# Single-residue replacements in a nanobody against a cupin domain protein

The target was a cupin domain-containing protein from Micrococcaceae, and the sequence used may represent one domain of it. The modelled binding site combined helical surfaces, bearing both charged and nonpolar side chains, with neighbouring loops and a little strand. The binder was a 126-residue nanobody (VHH). All structures and binding effects described here were predicted by computation, and none was measured in a laboratory.

Target sequence: MTTQQLTAPFPGAVALTRLGVYDWEAADGVCGGSPHMHTASTEAYLVLSGRGRVETIRSSGFDSYDLAPDDLLWFSPGTIHRLVNEDNLEILAIMQNGGLPEAGDAVMTFCPDILASPERYARAASLAAAPPPGSPEDAARTRRDAAMAGYQVLKDAALAGQSDLVEQFQRDAVRLVQARLPEWQALWEETIAPEAARTGSWLKELAEGRFPHFAEAAVARSRANGPKQIFGMCGRLQKWDTGELA

Starting nanobody: QVQLQESGGGLVQAGGSLTLSCAVSGLRFSNSDFGWFRQAPGKEREFVAAILSFGGVTYYTDSVKGRFTISRDNAKNTVFLQMNSLKPEDTAVYYCAAGRSYYFSAITEASFDNYWGQGTQVTVSS

Folding the sequences together gives this model.
Amino acid sequence: MTTQQLTAPFPGAVALTRLGVYDWEAADGVCGGSPHMHTASTEAYLVLSGRGRVETIRSSGFDSYDLAPDDLLWFSPGTIHRLVNEDNLEILAIMQNGGLPEAGDAVMTFCPDILASPERYARAASLAAAPPPGSPEDAARTRRDAAMAGYQVLKDAALAGQSDLVEQFQRDAVRLVQARLPEWQALWEETIAPEAARTGSWLKELAEGRFPHFAEAAVARSRANGPKQIFGMCGRLQKWDTGELA
Amino acid sequence: QVQLQESGGGLVQAGGSLTLSCAVSGLRFSNSDFGWFRQAPGKEREFVAAILSFGGVTYYTDSVKGRFTISRDNAKNTVFLQMNSLKPEDTAVYYCAAGRSYYFSAITEASFDNYWGQGTQVTVSS
């Protein structure tokens, strides 16, 4: 057996990431990650340790939610969010549609001129335009600060009761990702949607007293990335290989 | 299983050209970033060029800018490195690598450490 699709897939096509939120001060004196928005994926946080908060901006306004161990918080697509690290905040991030955020369903709050150009966005979001090899931390911090520059404008408008800039960001984000939707659709159809379809098929078989899928029962396991540090949008990551592109 | 298979290496005179190819299977090509690295005898492996999955963005190490061009053909699942005006200093084993999304670490060996090819030898004679 040589295809990865025949291993026991992770439940619900969910991705898990252990995230140590950045302790780098931004221009506003607050430590945290890169503000961003998902367009098609729900995200949840389970707080493992430490203290912090998440700031959110929606068309309905700005909100802030304290985070402490054992808190569980989730938000649906269209929610701009910023993780704030007040004391060694560590989170288990639980992401719907594993693979889609990695394929670009994570739009950072850069300034509008960057969002208007796929090439400018790709350069700003890429750590490759950062300092020479060997300084991934500085690259990630620089990218975080660029996202914060755009975010601050959105936050100030939201705090003033104005929704126009947030709604414009949402439109710009949708426009930016449109060129990738054929790739996202193909990914979803090949890796995510079949999981729900299999359950439907199994329910139909079970209703008839049949269970051919029991003969294919399987166990899978994975270990988190080794000691290497992966610098993500909001913190240092450890991930599990659940069968998606690594 | 992910496989990266380089080809196109060989012996060439200084000033000449070579095109390296990297055939990719077992991953979603259009969603991957790719890079070329090289390792000369007695030296550490070094970054040569990268091409991102989005935005048409490419990067080059300073010593090859203007001489080398990285490209990708999503229909053929193939990455290319066009090497022109070759110098004896370009002699090395060239490796193709695939990496995670563009928002991870800077373009380094660590960015592409998940999947590597076997390498192809390029030798530039004076």

Numbering ran sequentially along each chain and did not follow an antibody scheme. Each mutant carried one replacement in a binding loop of the nanobody (CDR1, CDR2 or CDR3) and was compared with the running best, initially the starting design.

## 1. T58Y

The CDR2 replacement T58Y was predicted to leave the stability of the complex essentially unchanged. The original threonine only grazed target R123, and the tyrosine made no consistent contact with the target. The pose shifted and binder F54 gained packing against target A103, without a net benefit. Position 58 appeared to lie at the margin of the interface, where a larger ring had little to engage. The starting design remained the running best.

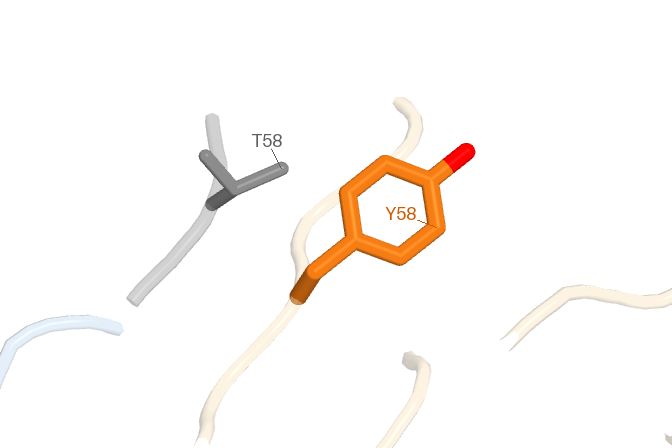
T58Y, with no target residue near enough to be drawn; in the close-ups, the old side chain is gray, the new one orange and target residues blue. Dashes in these pictures mark polar contacts in a single prediction; the description keeps to bonds found in a majority of the models.

## 2. R100I

R100I, in CDR3, was predicted to destabilize the complex, and the mutant had no reliable pose. The arginine had made only light contact with target E102, K239, L245 and A246. A long, positive side chain may have suited the neighbourhood of the acidic E102 better than a branched hydrocarbon, but such faint contacts could not establish the cause. R100 was retained.

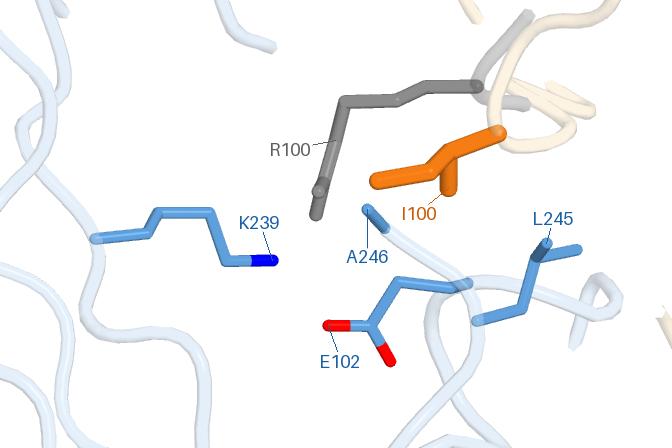
R100I, laid onto the earlier design's pose, with target E102, K239, L245 and A246.

## 3. F104N

Replacing F104 in CDR3 with asparagine was predicted to stabilize the complex. The phenylalanine had brushed target L127, R143 and F231 without packing firmly. The asparagine kept these light contacts and also approached target I230, G232 and L237, while binder Y59 gained a hydrogen bond to the backbone of target A128. The ring had evidently contributed little, and a smaller, polar side chain may have let CDR3 settle more comfortably against the target loop. This mutant became the running best.

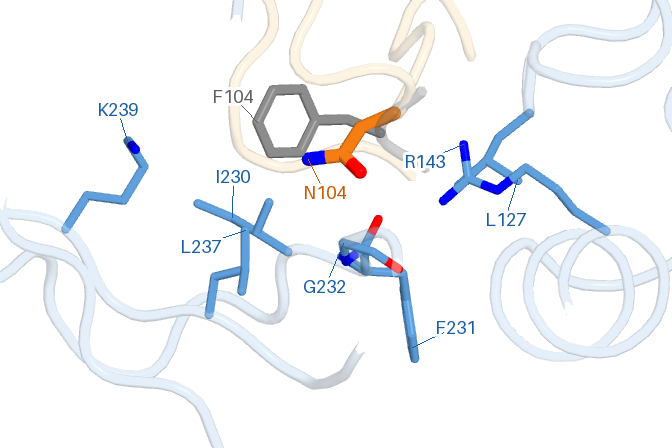
F104N with target L127, R143, I230, F231, G232, L237 and K239.

## 4. Y59F

The CDR2 mutant Y59F was predicted to form a less stable complex than the running best. The tyrosine had packed against target A128, A129 and A130 and hydrogen-bonded to the backbone of A128. Phenylalanine, which lacks the hydroxyl, lost that bond and lay against target R123, S126 and A129 in a shifted pose. Binder L52 also lost its packing on target A122, as did binder F54 on target L176. The hydroxyl may therefore have helped to position CDR2, and the replacement was discarded.

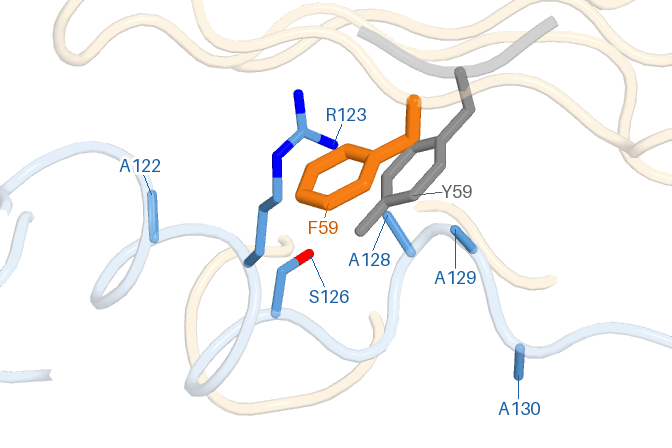
Y59F with target A122, R123, S126, A128, A129 and A130.

## 5. Y59T

Threonine at the same position, Y59T, was predicted to destabilize the complex. It preserved a hydrogen bond to the backbone of target A128 but packed on that residue alone. The pose moved, separating binder L52 from target A122 and binder F54 from target P118. Binder R28 exchanged target L187 for T191 and formed hydrogen bonds with the backbone of target E244 and L245, which did not compensate.

Together, the two mutants suggested that neither a ring nor a hydroxyl sufficed alone. Tyrosine, which was kept, probably reached the target loop without pulling the rest of CDR2 out of place.

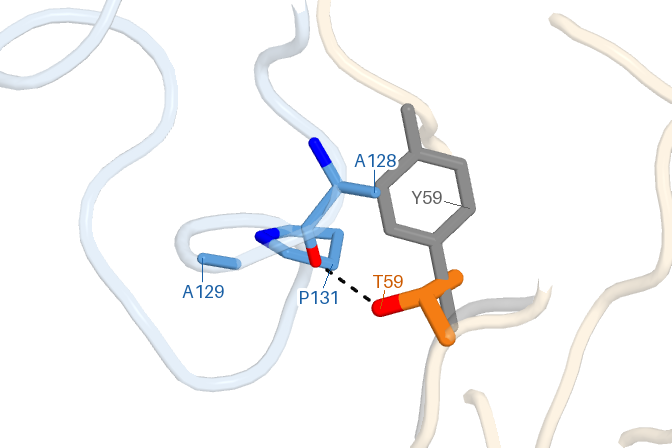
Y59T, with the old binder laid onto the new pose, beside target A128, A129 and P131.

## 6. Y103S

A loss of stability was predicted for Y103S in CDR3. Both residues hydrogen-bonded to target R143 through their own backbone, an interaction that needs no particular side chain. Elsewhere, binder Y59 lost its hydrogen bond to target A128 and its packing on target A129. Removing the large ring may have loosened the fit of the loops, although the contacts at position 103 itself did not explain the result. The tyrosine stayed.

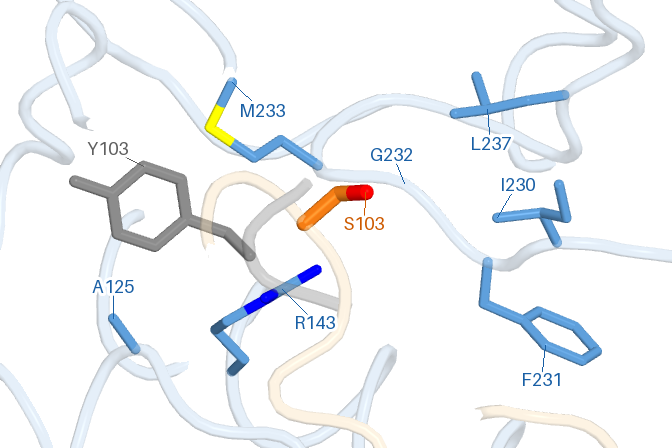
Y103S with target A125, R143, I230, F231, G232, M233 and L237.

## 7. S101A

S101A, also in CDR3, was predicted to destabilize the complex severely, and no dependable pose was obtained. The serine had only lightly touched target E102, which did not account for so large an effect. Its hydroxyl may have supported the shape of the loop or suited the polar surroundings. The running best kept S101.

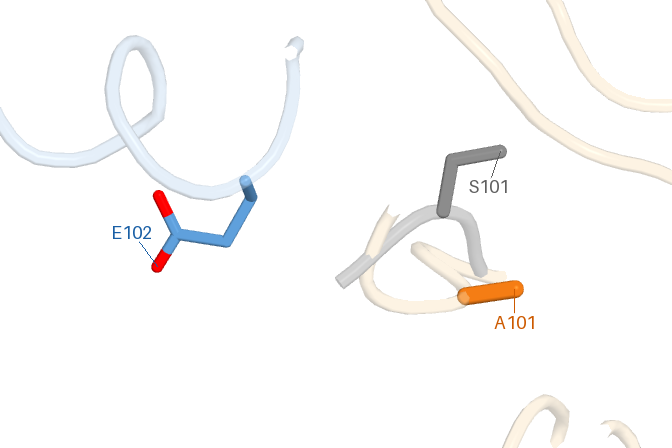
S101A with target E102.

## 8. N31L

The CDR1 replacement N31L was predicted to stabilize the complex substantially. The asparagine had packed on target A103, whereas the leucine packed against E183 and W184 in a target helix. A nonpolar side chain was a plausible match for the tryptophan ring and the hydrocarbon portion of the glutamate.

The changes extended beyond position 31. Binder R28 gained a salt bridge with target E183, and binder Y102 gained both packing on target R180 and a backbone-to-backbone hydrogen bond with target E102. The hydrogen bond from binder Y59 to target A128 was lost, so it was not indispensable in this arrangement. The mutant, carrying F104N and N31L, became the running best.

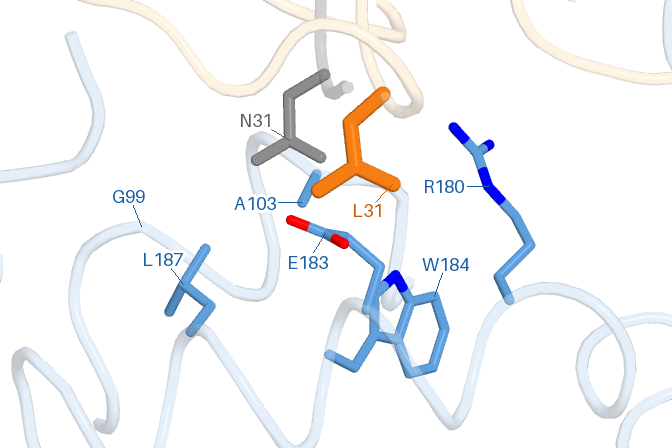
N31L with target G99, A103, R180, E183, W184 and L187.

## 9. T108N

For T108N in CDR3, the prediction was a strongly destabilized complex. The threonine had packed on target A128 and hydrogen-bonded to the backbone of A129, but the asparagine merely grazed target P136. Binder Y103 lost its packing on target G104 and its bond to the backbone of target A106, and binder L31 slipped from target W184 to A103. New packing of binder Y103 on target E102 and binder N104 on target I230 did not offset these losses. Threonine, which was retained, probably fitted because it offered a methyl group and a hydroxyl at short reach.

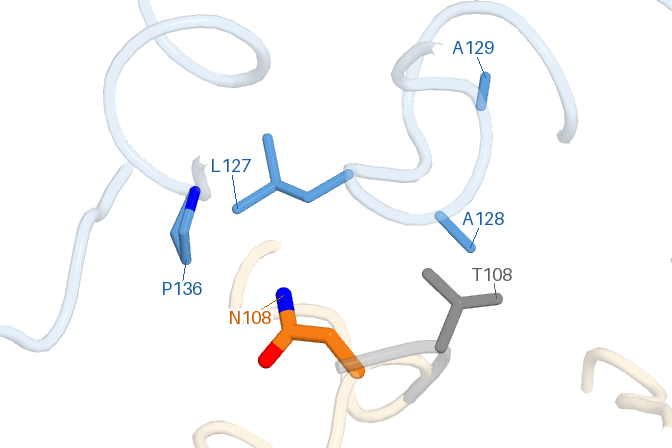
T108N with target L127, A128, A129 and P136.

## 10. D113E

Lengthening an acidic CDR3 side chain through D113E was predicted to destabilize the complex. The aspartate had formed a salt bridge with target K228, whereas the glutamate made only faint contact with target I230. Binder A106 lost its packing on target P136, and binder L31 again moved from target W184 to A103. Since the charge was unchanged, the salt bridge appeared to depend on side-chain length. D113 was kept.

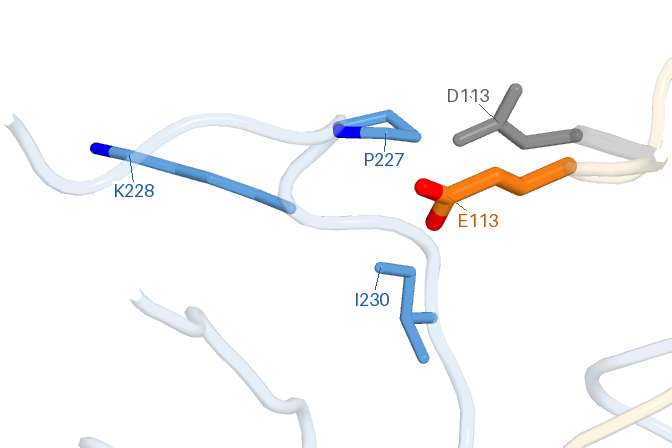
D113E with target P227, K228 and I230.

## 11. G55A

The complex was predicted to become less stable with G55A in CDR2. The glycine had sat lightly against P118, E119 and A122 of a target helix. Alanine packed on P118, but the pose shifted. Binder R28 lost its salt bridge with target E183, binder Y102 left target R180, and binder L31 traded target W184 for A103. Even a methyl group may have crowded the helix or altered a turn that relied on glycine's flexibility. The replacement was not carried forward.

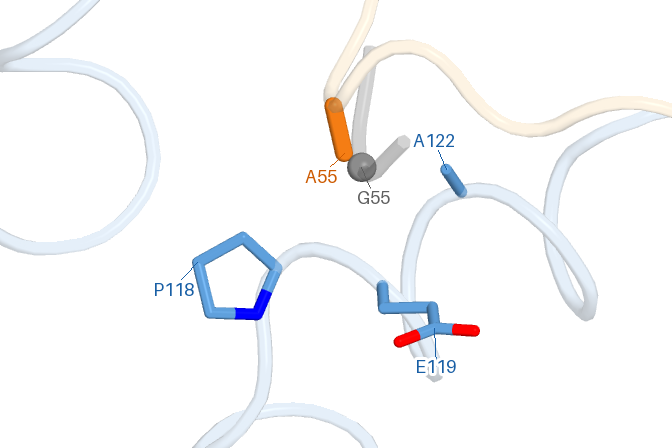
G55A with target P118, E119 and A122.

## 12. G55W

Tryptophan at the same position, G55W, was predicted to destabilize the complex greatly. Unlike glycine, it packed extensively, against target Y121, L176, V177 and R180, but it did so in a displaced pose. Binder L31 gained contact with target L187 and binder F54 with target A125, while binder R28 lost its packing on L187 and its salt bridges to target E183 and E190. As with alanine, local packing seemed to come at the expense of the wider interface. Glycine was retained.

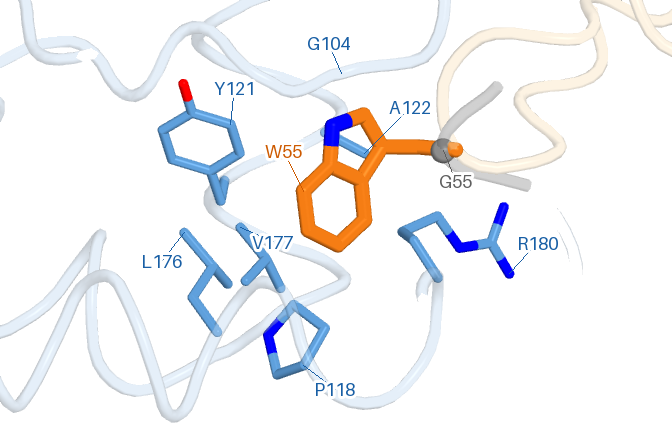
G55W, with the old binder laid onto the new pose, beside target G104, P118, Y121, A122, L176, V177 and R180.

## 13. S105G

A large drop in stability was predicted for S105G in CDR3. The serine had barely reached target L127, and the glycine brushed L127 and A128, so local contacts offered little explanation. Farther away, binder R28 lost its salt bridge with target E183, binder L31 left target W184 and binder F54 left target Y121. Packing was gained by binder R28, S30 and L31 on target E190, E183 and A103, respectively. Glycine may have made CDR3 too flexible to hold the other loops in register, and S105 was kept.

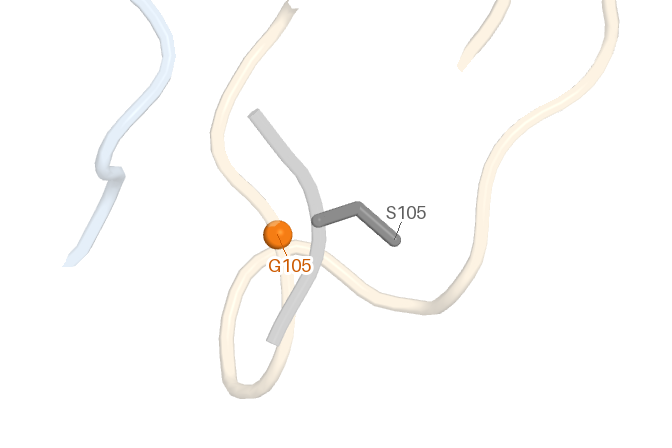
S105G, with no target residue near enough to be drawn.

## 14. Y103F

Y103F, which removed only a hydroxyl from CDR3, was predicted to destabilize the complex strongly. In the running best, the tyrosine packed on target G104, A106, M108, A125 and M233 and hydrogen-bonded to target Y121 and the backbone of A106. Phenylalanine kept most of the packing and the backbone bond to target R143, but lost M233 and the bonds to Y121 and A106. Binder T108 also lost its hold on target A128 and A129, and binder F54 on target Y121. New packing by binder S30, L31 and I107 did not make up the difference.

The ring apparently needed its hydroxyl to satisfy polar groups within an otherwise largely nonpolar site. Serine, tested in an earlier background, could not have placed a hydroxyl at that distance either. Y103 was retained.

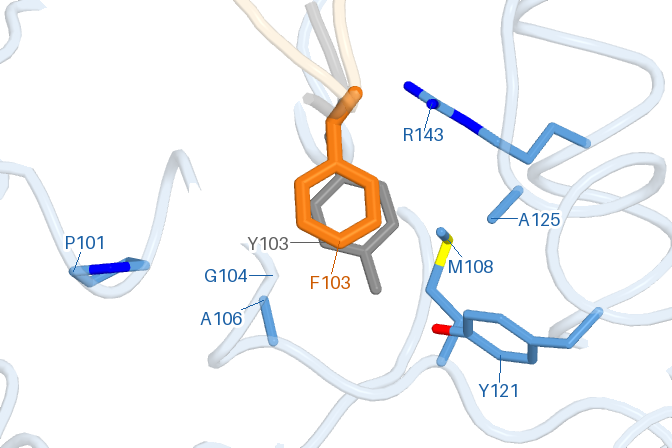
Y103F with target P101, G104, A106, M108, Y121, A125 and R143.

## The final design and what the target favored

The best design overall combined F104N and N31L. It was predicted to form a far more stable complex than the starting nanobody, and its interface was modelled with confidence.

Final nanobody: QVQLQESGGGLVQAGGSLTLSCAVSGLRFSLSDFGWFRQAPGKEREFVAAILSFGGVTYYTDSVKGRFTISRDNAKNTVFLQMNSLKPEDTAVYYCAAGRSYYNSAITEASFDNYWGQGTQVTVSS

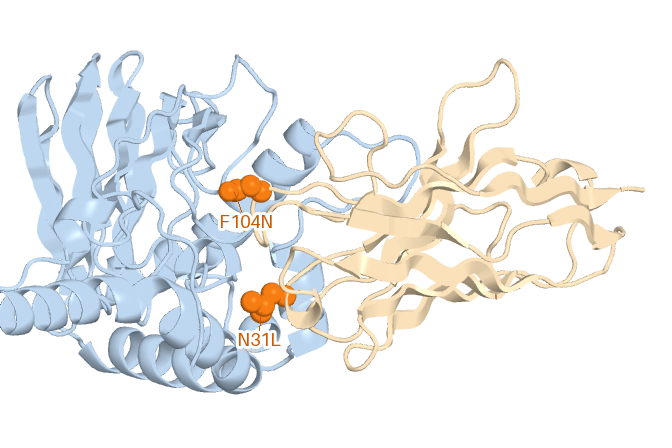
The whole final complex, with the target in pale blue, the binder in pale orange and side chains that differ from the start as orange spheres.

In CDR1, the predictions favored leucine at position 31 against target E183 and W184, with binder R28 bridging to target E183 and E190. In CDR2, they favored glycine at 55 and tyrosine at 59 beside target A128. Binder F54 packed on target P118, Y121, L176 and R180, and binder S30 and S53 hydrogen-bonded to target E183 and R180, respectively, although these positions and R28 were never varied.

In CDR3, the predictions favored tyrosine at 103 for both packing and hydrogen bonding, next to the backbone bond from binder Y102 to target E102. They also favored the smaller, polar asparagine over phenylalanine at 104, threonine at 108 against target A128 and A129, and aspartate at 113 opposite target K228.

The predictions argued against adding bulk at binder position 55, removing hydroxyls at 59, 101, 103 or 105, replacing R100 with isoleucine, and assuming that similar residues were interchangeable at 108 or 113. Light contact did not mean that a position was free to change, and new local packing was not favored when it displaced the contacts of the other loops.